# A helical minibinder against a sensory transduction regulator

The starting design is a helical minibinder of 65 residues, set against a sensory transduction regulator from Actinomycetota, or possibly one domain of it.

Target sequence: MSRDPRTTVERFVAELEGETRRLAFAEWGITVDAAGWPLDVGLAIRDGLFRAQAHVIGPDRIDPHDLLRWNRQIPYLCFAHTRDGEVWIQGELPLSAIDPPQLDAFLGLLVLSVVQAREAAGRAKED

Starting design: MKTAKEKLEEFKKNFLDYGAFSFILKAQEIYADFVEEEGKEPTPKDFLEFLKKLQEEKEELERRQ

Modelled complex:
């Protein structure tokens, strides 16, 4: 029996400990404390995909060559930056892949990747 | 009211109940409590070291299953 992906995400978010909110139909927000540096994750179901995105860090804090190399290592997710140099992480899962373990694995990878990127930026800044 | 150490002991007893995201969220909660109790500032580096040690312990338990 298939479950409705939207209902699955809704329940997953509702059961999380921490700051969560419904932003609109099929859009949610989660705030995670990531080592004293808050991380706001936006979630949506749109265009047949489950989508996640989060702001990582401001401009000129991470070498874009590092972002490109790191992207080779993370499935479903990639770092990107805006025209103004703001670094984001973003990614998608097909709705057919949505279940609680897959959401947990995907979001875990997102948070870990952000914390690692922020740590790397701290090292580079000291030079 | 539970201390960071008490929360950590309870977390370790239930390691196998956590997925990747929930494990990181609980680890962050406990790390934040330790940092507050010790009067320190949290950093991504120290958290990653804390998290990796816990992940290694979880993997060890999984091998015994």
């Amino acid at each position: 029996m298939s479950r409705d992906p939207r209902t699955t995400v809704e329940r997953f978010v509702a059961e999380l400990e921490g700051e969560t909110r419904r932003l609109a139909f099929a859009e949610w927000g989660i705030t995670v404390d990531a080592a004293g540096w808050p991380l706001d994750v936006g979630l949506a179901i749109r265009d047949g995909l489950f989508r996640a995105q989060a702001h990582v860090i401001g401009p000129d804090r991470i070498d874009p060559h590092d972002l490109l190399r790191w992207n080779r290592q993370i499935p479903y997710l990639c770092f990107a930056h805006t025209r103004d140099g703001e670094v984001w992480i973003q990614g998608e899962l097909p709705l057919s892949a949505i279940d609680p373990p897959q959401l947990d694995a995907f979001l875990g990878l997102l948070v870990l990747s952000v914390v690692q990127a922020r740590e790397a930026a701290g090292r580079a800044k000291e030079d | 009211m539970k201390t960071a150490k008490e929360k950590l002991e309870e977390f370790k007893k239930n390691f196998l109940d956590y997925g990747a995201f929930s494990f990181i969220l609980k680890a962050q909660e406990i790390y934040a409590d330790f940092v507050e109790e010790e009067g320190k500032e949290p950093t991504p580096k120290d958290f990653l070291e804390f998290l990796k040690k816990l992940q290694e312990e979880k993997e060890e338990l999984e091998r015994r299953q």

All structures and binding effects described here are computed predictions, not measurements.

The binder's second helix begins at target D104 and runs past a largely nonpolar patch to the target strand bearing V32 and D33. The binder loop that follows meets target A35 and G36, and the third helix rests against target V115, Q116 and E119. Each variant is made from, and compared with, the working design, the best one so far.

## The second and third helices

The mutation I24->E replaces a second-helix isoleucine that lies against target G108. The variant's predicted affinity comes out far behind the working design's. No reliable bound arrangement emerges, probably because a carboxylate is costly to bury against this nonpolar stretch of target helix.

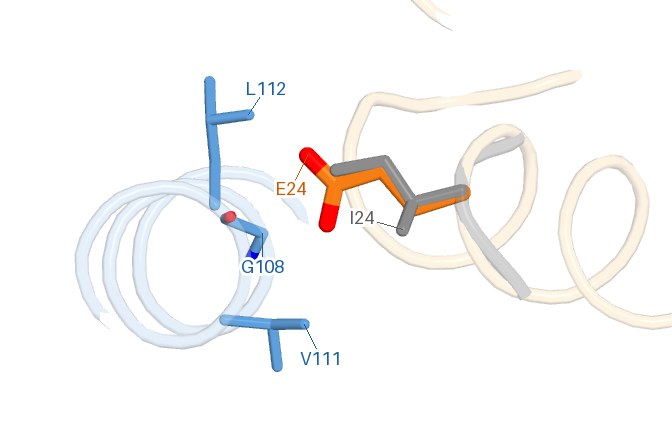
I24->E near target G108, V111 and L112, with the old side chain gray, the new one orange and target residues blue. Each close-up shows one of several predicted models, with close polar atoms joined by dashes; the discussion ignores those that don't recur across predictions.

In the third helix, K45->D changes a lysine that only grazes target E119. With aspartate in place, modelled binding is much weaker. The binder cannot be placed with confidence, and reversing the charge near E119 may turn attraction into repulsion.

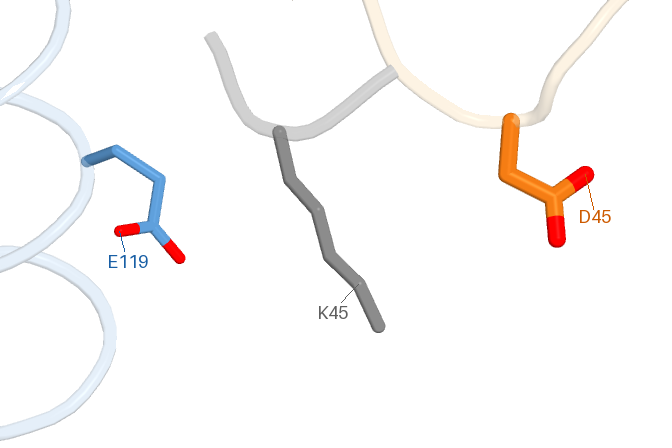
K45->D near target E119, with the variant laid onto the working design's pose.

E29->Q neutralizes a second-helix glutamate close to the similarly charged target E17. Per the model, it probably leaves recognition intact, and E29 stays. The glutamine just brushes E17, suggesting that the original repulsion costs little.

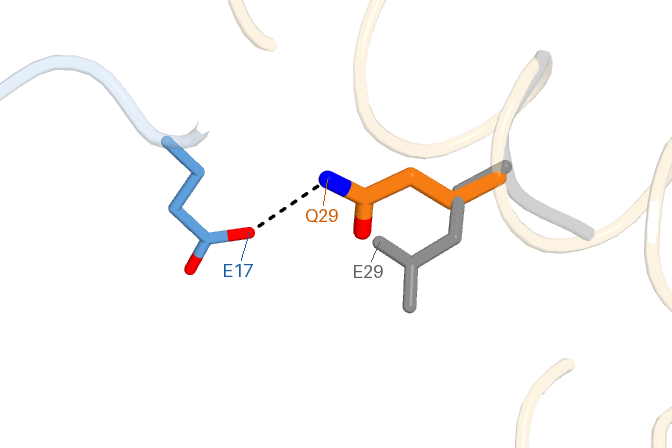
E29->Q beside target E17.

K45->N puts a neutral amide in place of the lysine skirting target E119. Introducing it sharply lowers predicted affinity and leaves the binding mode uncertain. Added repulsion cannot explain both substitutions, so the lysine's positive charge may matter more than its faint contact suggests.

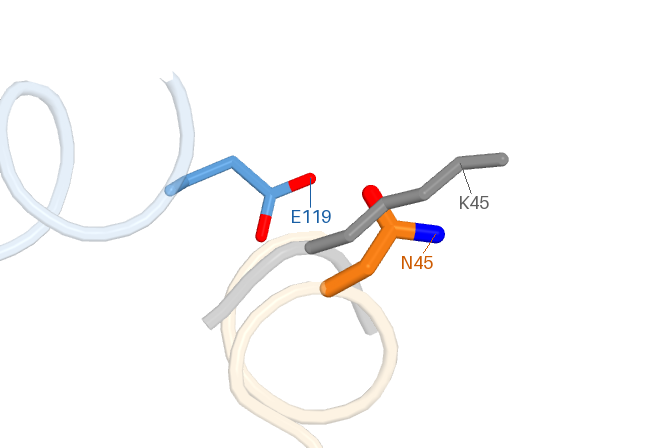
K45->N beside target E119.

L48->V shortens a third-helix leucine resting on target V115, Q116 and E119. The variant shows a computed loss in affinity, with no dependable placement on the target. Valine may fall short of this surface, and it also suits a helix less well.

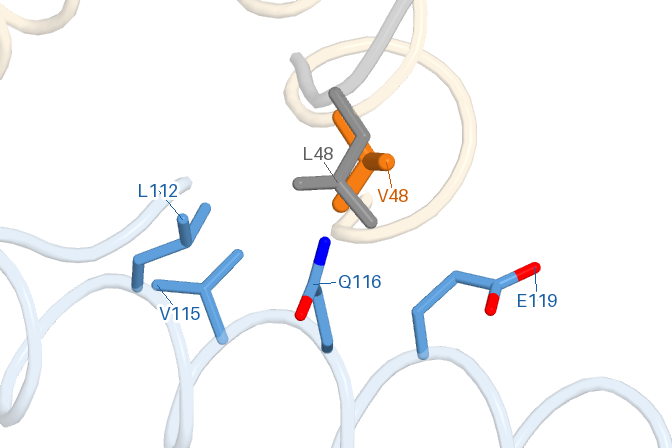
L48->V facing target L112, V115, Q116 and E119.

## The binder loop and the nonpolar patch

P42->Q changes a loop proline that sits against target A35 and G36. Predicted affinity comes out far ahead, and this variant becomes the working design. Glutamine keeps the packing and adds a hydrogen bond to the G36 backbone, which proline's side chain cannot make and which plausibly fastens the two loops together. Elsewhere, binder F21 gains contact with target I30.

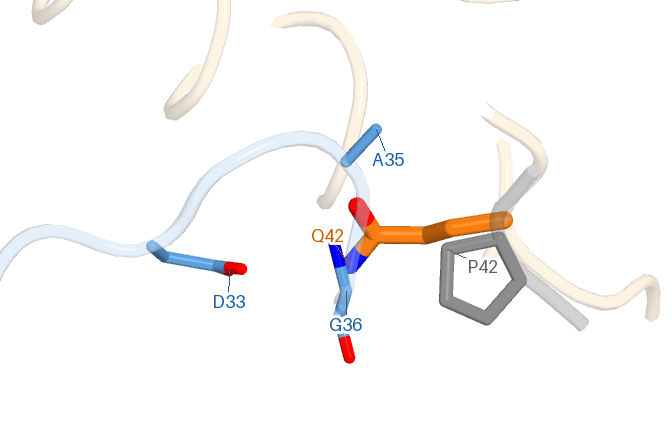
P42->Q with target D33, A35 and G36.

F21->A removes a second-helix ring that touches target F12, L16, I30, V32, D104, L107, G108 and V111. With alanine there, binding is expected to be far weaker. The backbone hydrogen bonds to D104 survive, but packing shrinks to D104 and L107. Binder S22 loses its side-chain hydrogen bond to D104, while binder Q42 gains one to target D33. The vacated nonpolar patch is the likely cost.

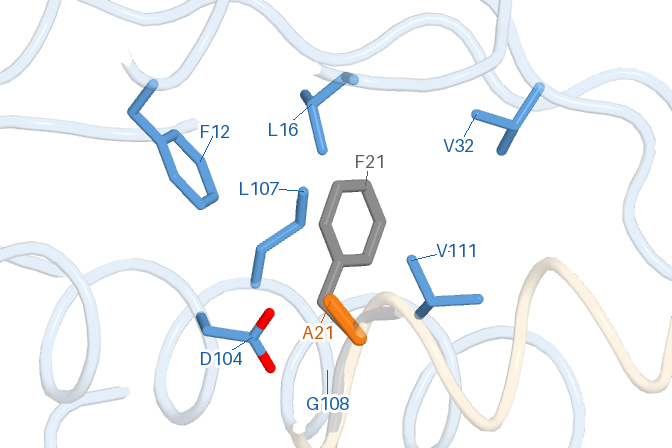
F21->A among target F12, L16, V32, D104, L107, G108 and V111.

T43->W enlarges a loop threonine in glancing contact with target A35. The model indicates that this probably impairs recognition severely, and it finds no convincing complex. The old contact does not explain this, though threonine may cap the binder's third helix in a way tryptophan cannot.

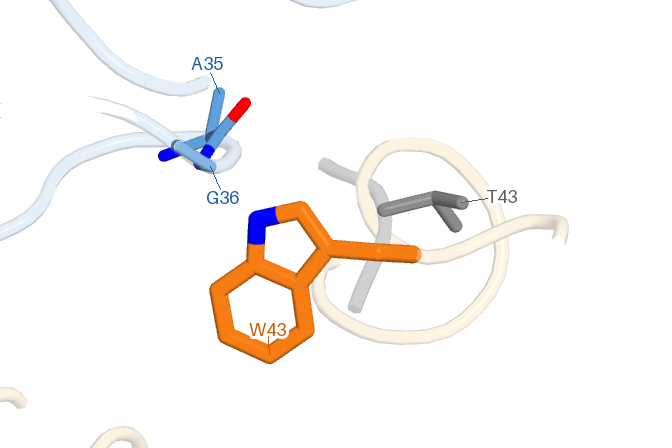
T43->W near target A35 and G36.

F21->T swaps the ring in the nonpolar patch for a small polar side chain. Introducing it greatly lowers computed affinity. Threonine hydrogen-bonds to target D104 and the G108 backbone but packs only against L107. Binder S22 loses its bonds to D104, and binder Q42 gains one to target D33. The new polar contacts apparently cannot replace a buried ring.

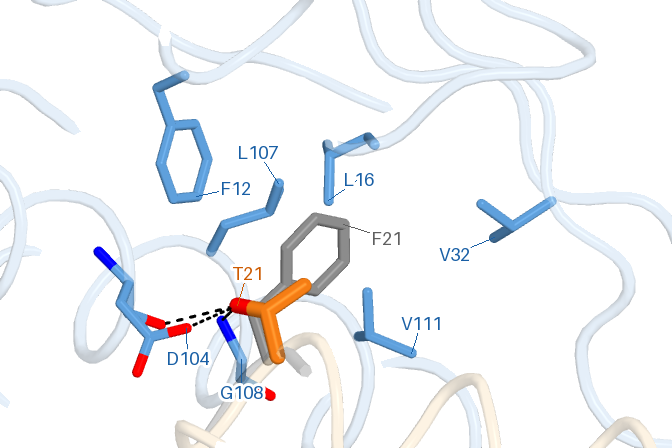
F21->T among target F12, L16, V32, D104, L107, G108 and V111.

## The contact face of the second helix

A20->R lengthens an alanine whose backbone hydrogen-bonds to target D104. The result is a large predicted loss in affinity. Arginine retains that bond and reaches target G108, so the contacts alone do not explain the loss. Its charge may be poorly accommodated beside a mostly nonpolar surface.

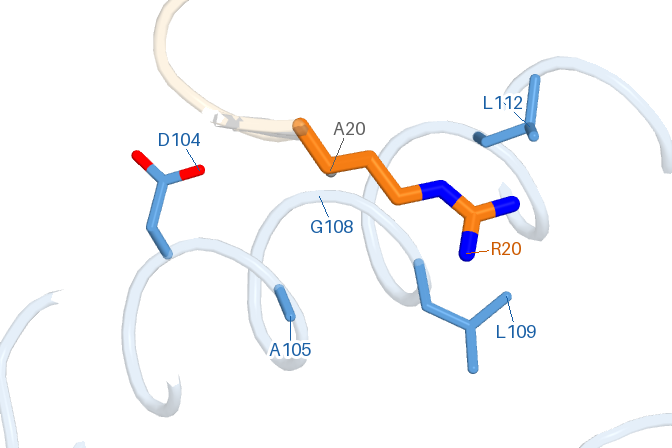
A20->R with target D104, A105, G108, L109 and L112.

F21->R exchanges the ring lying between target F12, V32 and L107 for a long, charged side chain. Modelled affinity comes out far behind, and the binder's position becomes uncertain. Taken with alanine and threonine, this suggests that the site needs bulk that is also nonpolar.

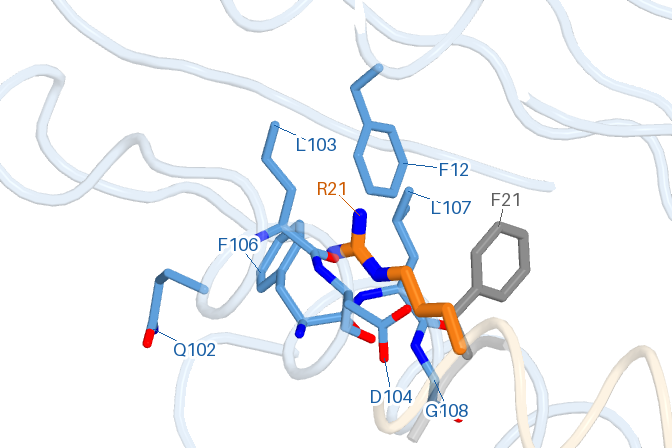
F21->R laid onto the working design's pose, near target residues including F12, D104, L107 and G108.

Q28->Y replaces a glutamine that lies against target D33 and hydrogen-bonds to both D33 and the backbone of target A35. With tyrosine in place, predicted binding is much weaker. No well-defined complex results, presumably because the rigid ring cannot reproduce the amide's bonding geometry.

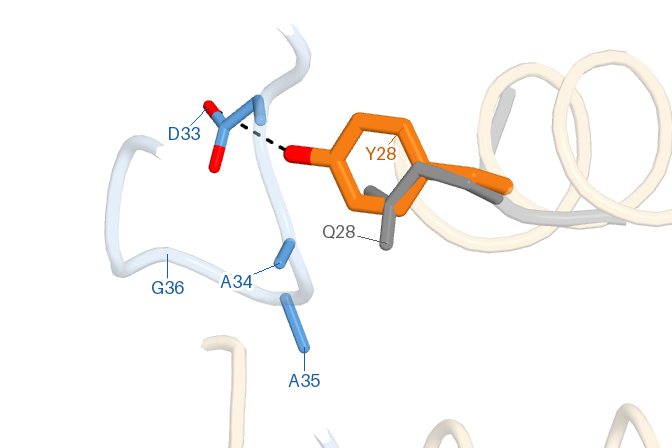
Q28->Y beside target D33, A34, A35 and G36.

A20->L puts a larger nonpolar side chain on the residue whose backbone bonds to target D104. Per the model, it probably enhances recognition, and it joins Q42 in the working design. Leucine keeps the bond and settles against target G108 and L109. It likely covers this surface without the desolvation cost of arginine.

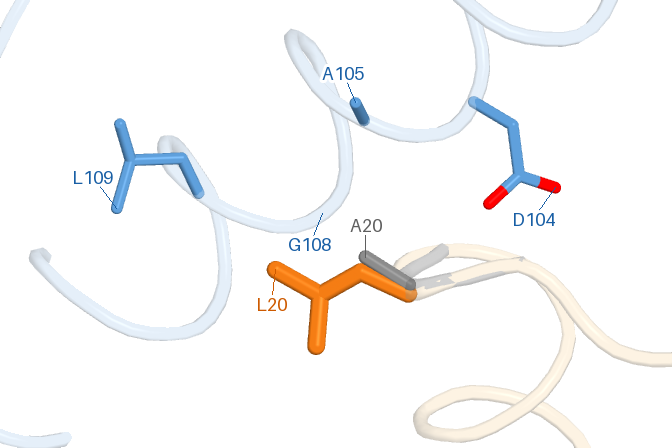
A20->L with target D104, A105, G108 and L109.

## Around the edges of the interface

V35->A trims a second-helix valine that has no persistent contact with the target. The variant shows essentially no change in predicted affinity and is not carried forward. Alanine also stays clear of the target, and although binder Y31 regains a contact with target A35, this seems to matter little.

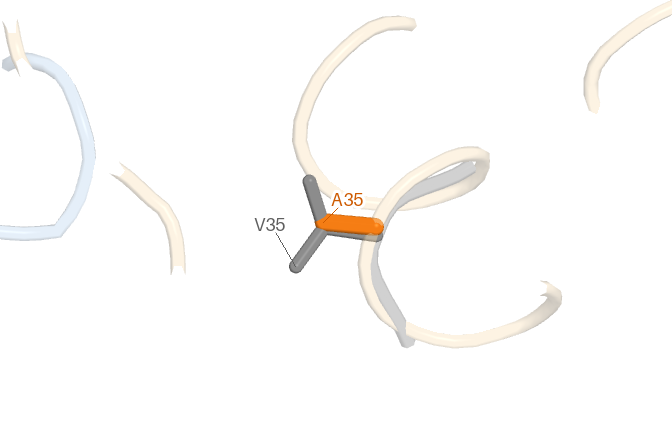
V35->A, with no target residue close enough to draw.

In the first helix, D17->M changes an aspartate that also lacks a lasting target contact. Computed affinity comes out about even, and D17 stays. Methionine finds no steady partner either, which probably explains the indifference.

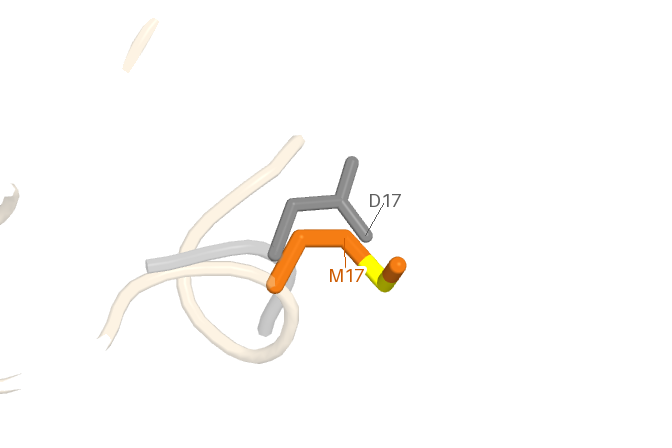
D17->M, with no target residue near enough to show.

S22->G removes the side chain of a second-helix serine that, in the working design, bonds to target D104 through both backbone and hydroxyl. With glycine in place, modelled binding is about the same, and S22 is retained. The backbone bond persists, suggesting that the hydroxyl is dispensable.

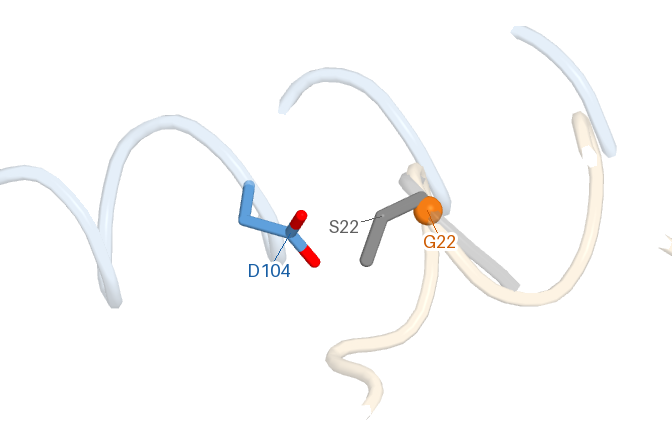
S22->G beside target D104.

## The whole interface

The best design carries P42->Q and A20->L. It is predicted to bind far better than the starting design, with a confidently modelled interface.

Final design: MKTAKEKLEEFKKNFLDYGLFSFILKAQEIYADFVEEEGKEQTPKDFLEFLKKLQEEKEELERRQ

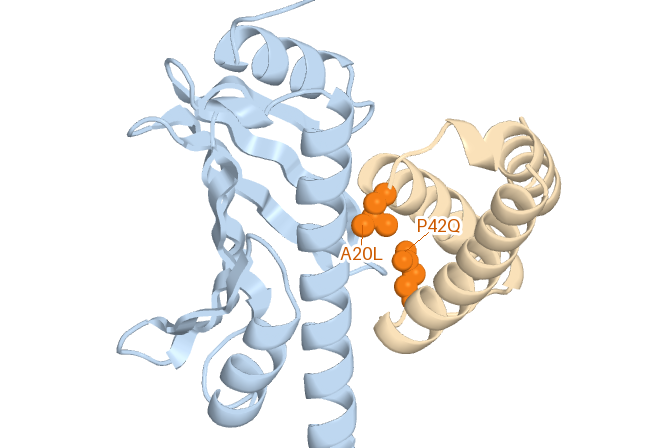
The final complex, with the target pale blue, the binder pale orange and the changed side chains, L20 and Q42, as orange spheres.

The predictions favor a binder that covers the target's nonpolar surface around G108. This calls for phenylalanine at binder position 21, flanked by nonpolar side chains such as leucine at 20 and isoleucine at 24, while the backbone of positions 20 to 22 hydrogen-bonds to target D104. Along target D33 to G36, they favor glutamines at binder positions 28 and 42, whose amides can bond to the target backbone. In and just before the third helix, they favor keeping T43, a positive K45 near target E119, and the full reach of L48.

The changes to avoid, by the same predictions, are charge at binder positions 20, 21 and 24, small side chains at 21, and bulky aromatics at 28 and 43. The substitutions tried at 17, 22, 29 and 35 make little predicted difference.